# Fitting a minibinder to phosphoglucosamine mutase

The surface this binder covers on phosphoglucosamine mutase, from Gammaproteobacteria, is made of proline-containing loops and a helix bearing tyrosine, leucine and phenylalanine. The 83-residue binder meets it mainly with its first and fourth helices. All structures and outcomes here are a model's predictions, plausible but untested by experiment.

Target sequence: MSNRKYFGTDGIRGRVGDAPITPEFVLKLGWAAGKVLARHGSRKIIIGKDTRISGYMLESALEAGLAAAGLSASFTGPMPTPAIAYLTRAFRAEAGIVISASHNPFYDNGIKFFSIEGTKLPDDVEEAIEAEMEKELTCVDSAELGKASRIVDAAGALH

Starting binder: PDKELEKLIKELFKELEIEEDIRKELVKEFRKIAKKIPNPTEVLIKILKVMLLKVKNPEEREIIINMIKILKIILRKQEEENQ

Predicted starting complex, target first:
Amino acid sequence: MSNRKYFGTDGIRGRVGDAPITPEFVLKLGWAAGKVLARHGSRKIIIGKDTRISGYMLESALEAGLAAAGLSASFTGPMPTPAIAYLTRAFRAEAGIVISASHNPFYDNGIKFFSIEGTKLPDDVEEAIEAEMEKELTCVDSAELGKASRIVDAAGALH
Amino acid sequence: PDKELEKLIKELFKELEIEEDIRKELVKEFRKIAKKIPNPTEVLIKILKVMLLKVKNPEEREIIINMIKILKIILRKQEEENQ
């Protein structure tokens, strides 16, 4: 029996503004993912989005959550889902995240995660993220805040 | 190696909603480029440049241009590691 509340085959998708695709939820998701992924290593993550206007809002929420959890990330800007999967593997990033609903109507969006292999996250990692989402959000000390960078600006940003 | 890259390119066609006649042309160009160039990052850059010549939608063009910029960074890092 599946224990996933939010993660489906195509990540977490829905109508923007309705649960679960809200800025509050995505901030919490970024925080929970950051807590879980930081446990697994020192590698950074890579994040892209499509060109939907809601992507800017959701990206900002995701960034704030990741920073609060202490996980650093590199942002590519507009990038198709298959390209994020490839870049995650090519850069050896701990994980990749894409803010996209691919062919869904324009009023939808979604969050999809990729493993370092460029494939779906392991089930236990997804389960750990959902378990972390049930906890109260806490922010790391300011000296430990996750750092956001634009991948074009720094070749070493993913290390 | 060409199988994973060809799969990526076909998924990109679908994601970017590339027209079928253009997809057929791009597959032909991909095969020509892949025969000559062993580095998959370099192949991907070249096929994206060909796509940019045929794609007119400004948002899609922005995406393709961004992909090329990032892949050039990867290519430079690969070349530095091989030096």
């Amino acid at each position: 029996m599946s224990n996933r509340k939010y993660f489906g085959t195509d990540g977490i998708r829905g109508r923007v503004g309705d649960a679960p695709i809200t800025p509050e939820f995505v901030l919490k998701l970024g925080w929970a993912a950051g807590k879980v992924l930081a446990r697994h290593g020192s590698r950074k993550i890579i994040i892209g989005k499509d060109t939907r206007i809601s992507g800017y809002m959701l990206e900002s929420a995701l960034e704030a959550g990741l920073a609060a959890a202490g996980l650093s990330a590199s942002f590519t800007g507009p990038m198709p889902t298959p390209a994020i999967a490839y870049l995650t593997r090519a850069f050896r990033a701990e994980a990749g995240i894409v803010i996209s609903a691919s062919h869904n109507p324009f009023y939808d969006n979604g969050i999809k995660f990729f493993s370092i292999e460029g494939t779906k996250l392991p089930d236990d990692v997804e389960e750990a993220i959902e378990a972390e989402m049930e906890k109260e959000l806490t922010c790391v000390d300011s000296a430990e805040l996750g750092k956001a960078s634009r991948i074009v600006d720094a070749a070493g940003a993913l290390h | 190696p060409d199988k994973e890259l060809e799969k990526l390119i076909k998924e990109l066609f679908k994601e970017l909603e590339i027209e079928e006649d253009i997809r057929k042309e791009l597959v032909k160009e991909f095969r020509k480029i892949a025969k000559k160039i062993p580095n998959p990052t370099e192949v991907l850059i070249k096929i994206l440049k060909v796509m940019l010549l045929k794609v007119k939608n400004p948002e899609e063009r922005e995406i393709i241009i961004n992909m090329i910029k990032i892949l050039k960074i990867i290519l430079r890092k690969q070349e530095e590691e091989n030096q």

Each design makes one change to the best design so far, initially the starting binder, and is compared with it.

## 1. Binder position 17

What is the binding outcome of aspartate in place of Glu17? Predicted binding is essentially unchanged, so glutamate stays. In this loop, glutamate rests against the target's His103, while the shorter aspartate has no steady partner. That contact seems dispensable, though new ones elsewhere, including a hydrogen bond from binder Glu59 to target Thr51, may compensate.

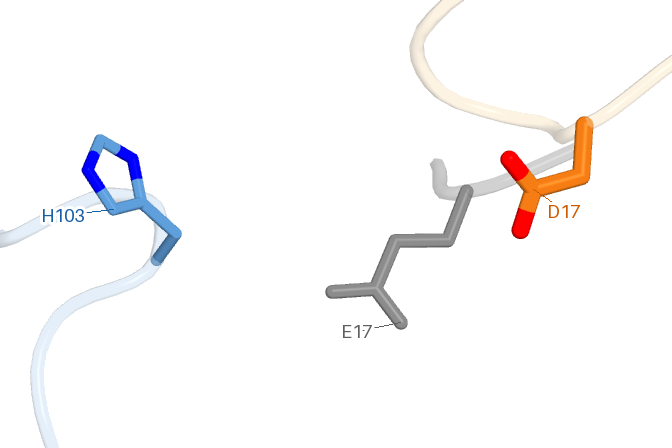
Aspartate in place of Glu17 beside His103, with the old side chain gray, the new one orange and target residues blue, as in all close-ups. Each close-up shows one of several predicted models, with close polar atoms joined by dashes; some don't hold up in repeat predictions, and the text doesn't count them.

## 2. Binder position 40

What effect does valine in place of Pro40 have on binding? A neutral one, as modelled, and proline remains. Both residues, in the third helix, only graze the target's Tyr86, so probably neither contributes much.

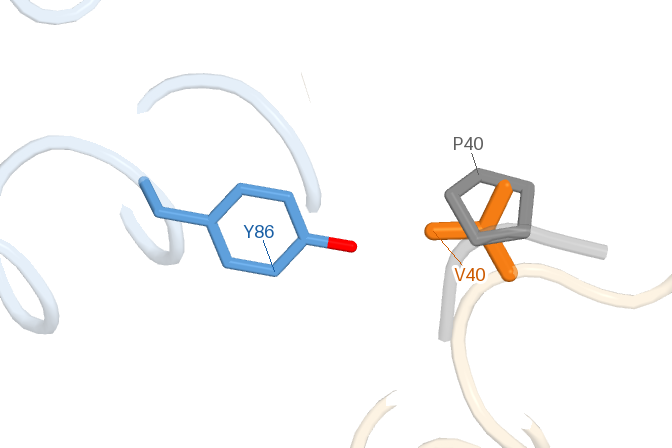
Valine in place of Pro40, with target Tyr86.

## 3. Binder position 70

Does the design with glutamate in place of Ile70 hold the target more tightly? Seemingly not; its predicted grip loosens drastically, and the change is dropped. From the fourth helix, isoleucine nestles among the target's Thr76, Met79, Leu87 and Ile151. With glutamate, no reliable bound arrangement emerges. Burying a charge in so oily a pocket is the likely cost.

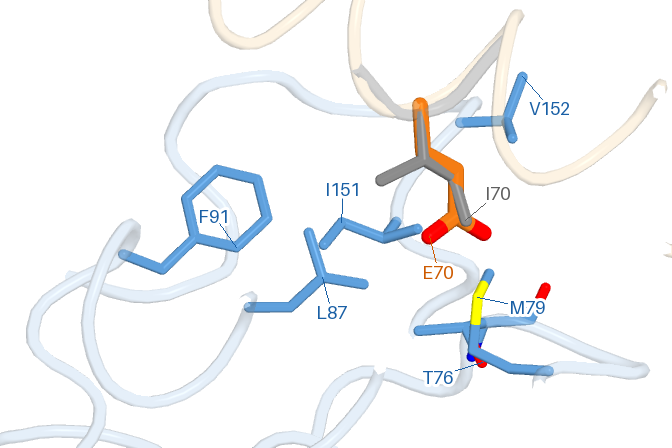
Glutamate in place of Ile70, overlaid on the earlier design's pose, with target Thr76, Met79, Leu87 and Ile151.

## 4. Binder position 67

Is glutamate in place of Met67 harmful or helpful to the complex? Harmful, by prediction, so methionine stays. One helical turn from position 70, it lies against the target's Met79 and Pro80. Glutamate keeps Met79 and trades Pro80 for Ala83, but these nonpolar neighbours offer its charge no partner. A new hydrogen bond from the backbone of binder Thr41 to target Tyr86 apparently cannot make up for that.

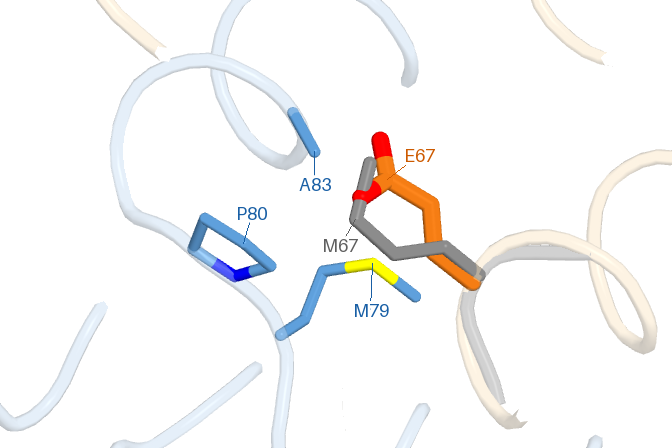
Glutamate in place of Met67, with target Met79, Pro80 and Ala83.

## 5. Binder position 77

Does methionine in place of Lys77 sacrifice binding strength? No, computed strength is preserved, but without a clear gain the change is left behind. Lysine, farther along the fourth helix, skims the target's Phe91, whereas methionine settles against it. The extra nonpolar contact seems to count for little here.

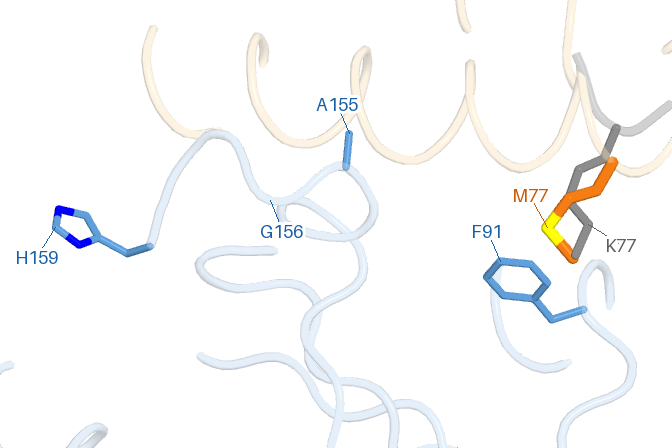
Methionine in place of Lys77, with target Phe91, Ala155 and His159.

## 6. Binder position 12

How does binding turn out with isoleucine in place of Leu12? It is predicted to improve, and this becomes the best design so far. Leucine in the first helix presses on the target's Pro80 and Pro82, while isoleucine only brushes them. Branching nearer the backbone might suit the space better, but the contacts do not explain the gain.

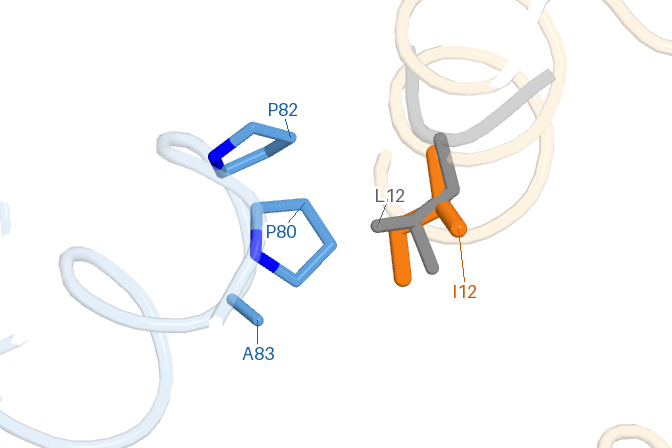
Isoleucine in place of Leu12, with target Pro80, Pro82 and Ala83.

## 7. Binder position 16

How does methionine in place of Leu16 affect binding? Modelled binding is about the same, so leucine remains. Leucine, at the end of the first helix, has no lasting target contact. The longer methionine reaches the target's Pro80, and binder Glu15 gains a hydrogen bond to target Ser102. More contacts need not mean a better design.

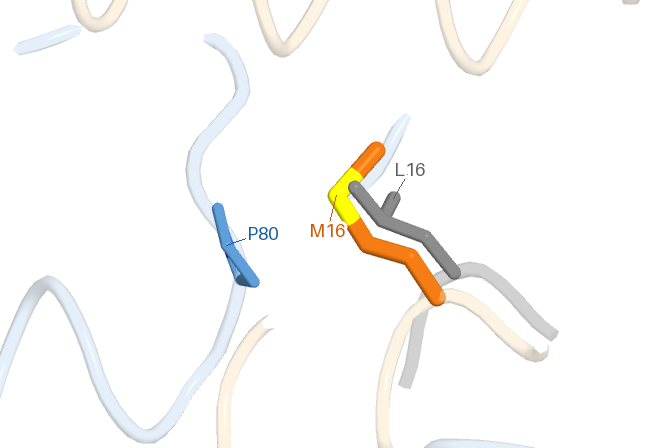
Methionine in place of Leu16, with target Pro80.

## 8. Binder position 74

Does leucine in place of Ile74 give a tighter hold? Seemingly yes, by a large predicted margin, and it joins Ile12 in the best design so far. Isoleucine contacts the target's Phe91, while leucine reaches Ala90 as well. The binder's Ile73 and Lys77 now also lean on Phe91. Leucine branches farther out and favors helices, which may seat this whole stretch more snugly.

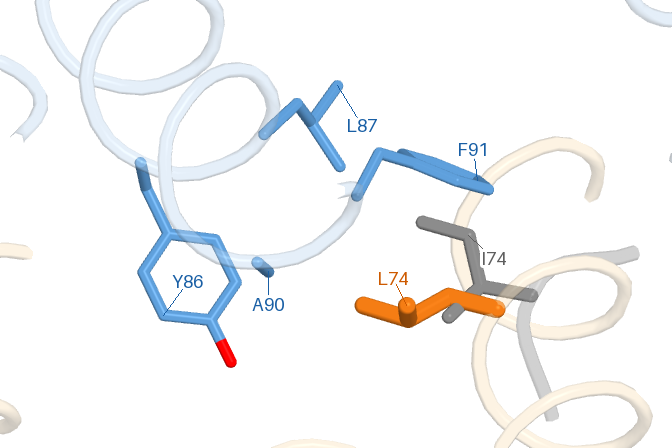
Leucine in place of Ile74, with target Tyr86, Leu87, Ala90 and Phe91.

## 9. Binder position 74

Does glutamine in place of Leu74 harm or help the complex? It is expected to harm it, so leucine stays. Glutamine touches the same target residues, Ala90 and Phe91, but brings a polar amide to a nonpolar patch. Binder Ile63 also loses target Thr51. Taken with isoleucine's result, this suggests that both shape and hydrophobicity matter here.

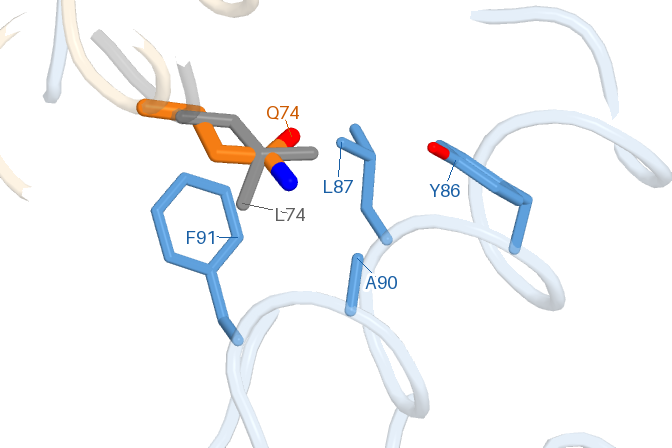
Glutamine in place of Leu74, with target Tyr86, Leu87, Ala90 and Phe91.

## 10. Binder position 66

Is binding strength sacrificed with tyrosine in place of Asn66? Yes, heavily, in the model, and asparagine is retained. From the fourth helix, its small amide hydrogen-bonds to the backbone of the target's Thr76 and Pro78. Tyrosine loses both bonds and merely grazes Pro78 and Met79, probably being too bulky to sit in the same way. Binder Ile63 loses target Thr51, although binder Glu15 gains a bond to the backbone of target Thr81.

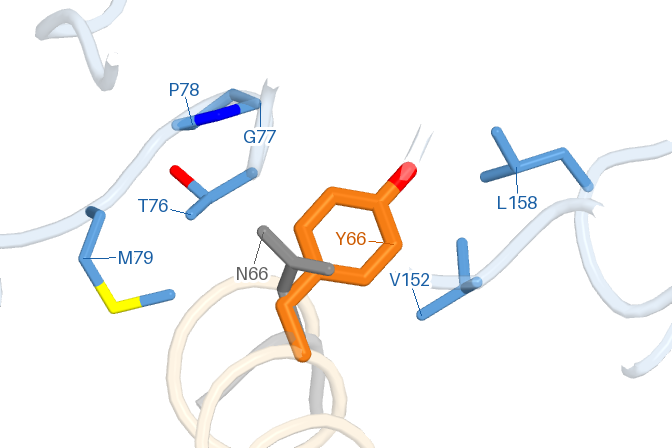
Tyrosine in place of Asn66, with target Thr76, Gly77, Pro78 and Met79.

## 11. Binder position 62

What outcome follows from aspartate in place of Glu62? Computed binding is much as before, and glutamate stays. Neither side chain makes a steady target contact from this spot on the fourth helix, so shortening it while keeping the charge presumably disturbs little.

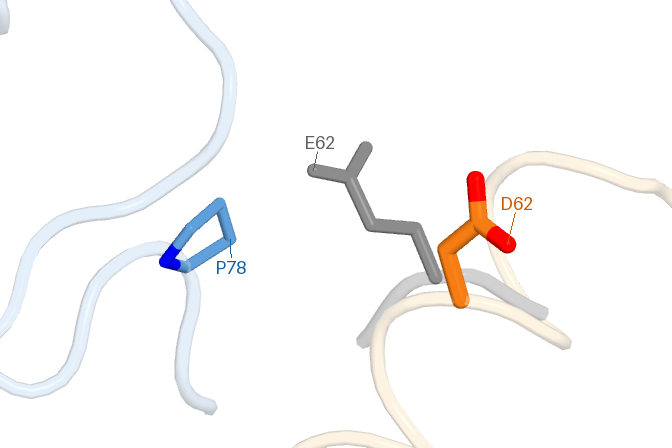
Aspartate in place of Glu62, with target Pro78.

## 12. Binder position 15

What does lysine in place of Glu15 do to binding? The predicted effect is unfavorable, and the change is discarded. In the best design so far, this first-helix glutamate lies on the target's Pro80. Lysine keeps that contact, adds Pro82 and hydrogen-bonds to Ser102. The reversed charge may be responsible, since the contacts alone do not account for the loss.

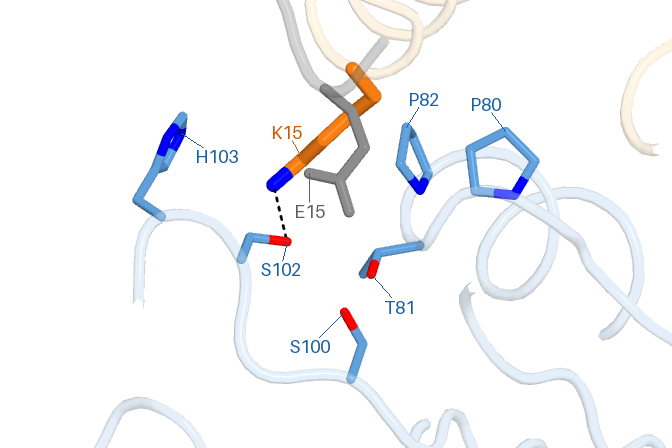
Lysine in place of Glu15, with target Pro80, Pro82, Ser102 and His103.

## 13. Binder position 14

Does the design with methionine in place of Lys14 hold on more tightly? Seemingly not; its modelled grip stays similar, and lysine remains. Both first-helix residues make only glancing contact with the target's His103, so removing the charge appears to matter little.

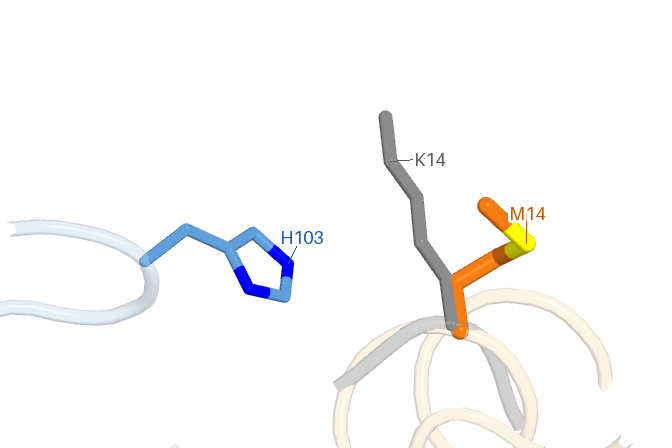
Methionine in place of Lys14, with target His103.

## 14. Binder position 70

Is leucine in place of Ile70 harmful or helpful? Neither; the prediction is roughly neutral, so isoleucine stays. Leucine keeps the target's Thr76, Leu87 and Ile151 but loses Met79 and Phe91, which isoleucine by now also reaches. Among other shifts, binder Asn66 loses its bond to target Thr76. Unlike glutamate, leucine keeps the pocket nonpolar, which probably explains why it is tolerated.

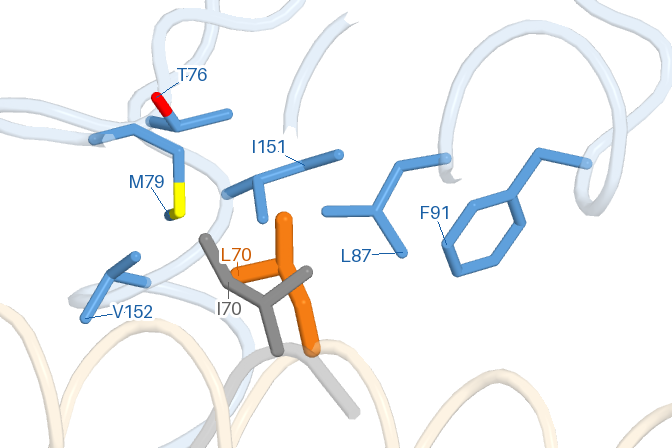
Leucine in place of Ile70, with target Thr76, Met79, Leu87, Phe91 and Ile151.

## 15. Binder position 77

Does phenylalanine in place of Lys77 cost binding strength? No, expected strength holds level, and lysine is kept. Lysine already rests on the target's Phe91 in the best design so far. Phenylalanine adds target His159, and binder Glu81 forms a salt bridge with target Arg92. As with methionine, added contact brings no clear benefit, suggesting a permissive edge of the interface.

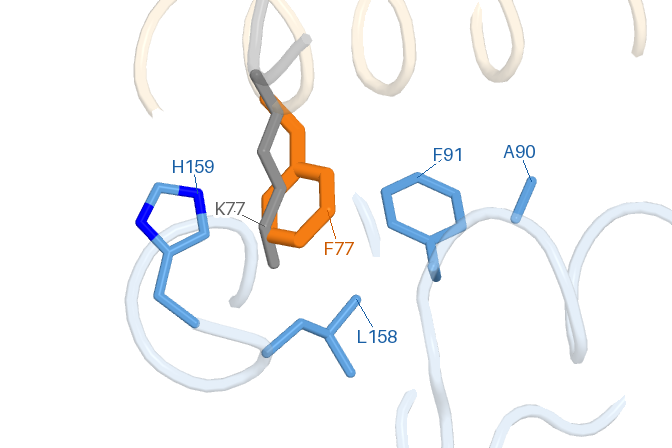
Phenylalanine in place of Lys77, with target Ala90, Phe91, Leu158 and His159.

## 16. Binder position 71

What is the binding outcome of phenylalanine in place of Leu71? Predicted binding improves, and the change is kept. From the fourth helix, leucine scarcely reaches the target's Tyr86 and Leu87, while phenylalanine sits against both. The larger ring plausibly fills spare nonpolar space, outweighing the contact that binder Ile70 loses with target Phe91.

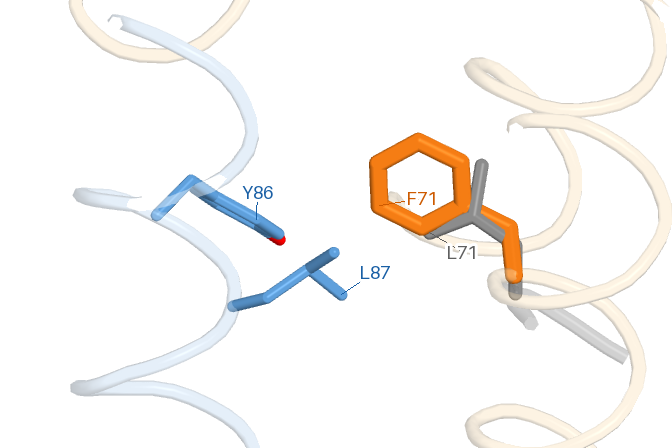
Phenylalanine in place of Leu71, with target Tyr86 and Leu87.

## What this target wants from a binder

The best design overall carries Ile12, Phe71 and Leu74. It has a confidently modelled interface and is predicted to bind far better than the starting binder.

Final binder: PDKELEKLIKEIFKELEIEEDIRKELVKEFRKIAKKIPNPTEVLIKILKVMLLKVKNPEEREIIINMIKIFKILLRKQEEENQ

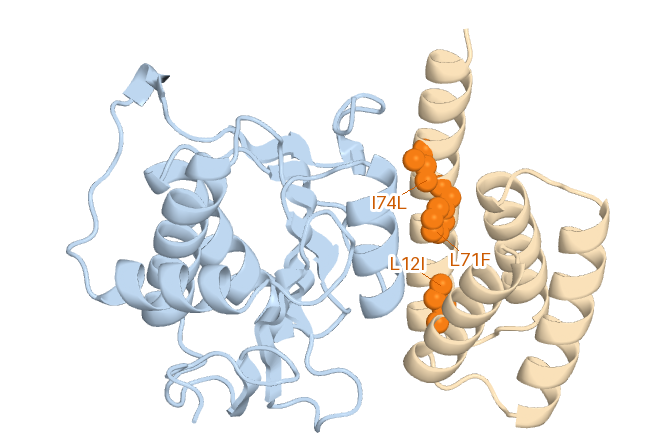
The whole final complex, with the target pale blue, the binder pale orange and side chains that differ from the start as orange spheres.

The predictions favor a nonpolar face on the binder's fourth helix: methionine at 67 against target Met79 and Pro80, isoleucine or leucine at 70 in the pocket by Leu87 and Ile151, phenylalanine at 71 against Tyr86 and Leu87, and leucine at 74 on Ala90 and Phe91. Beside these, they favor the binder's compact Asn66, bonded to the target's loop backbone.

On the first helix, they prefer isoleucine at 12 and glutamate at 15, near the target's Pro80 and Pro82. Binder Glu4 pairing with target Arg89, and binder Leu8 and Leu44 on target Tyr86, appear in both the starting and final models but go untested.

The predictions warn against a negative charge at binder positions 67 or 70, a polar amide at 74, a bulky ring at 66 and lysine at 15. Positions 14, 16, 17, 40, 62 and 77 tolerate the changes tried but gain nothing clear from them.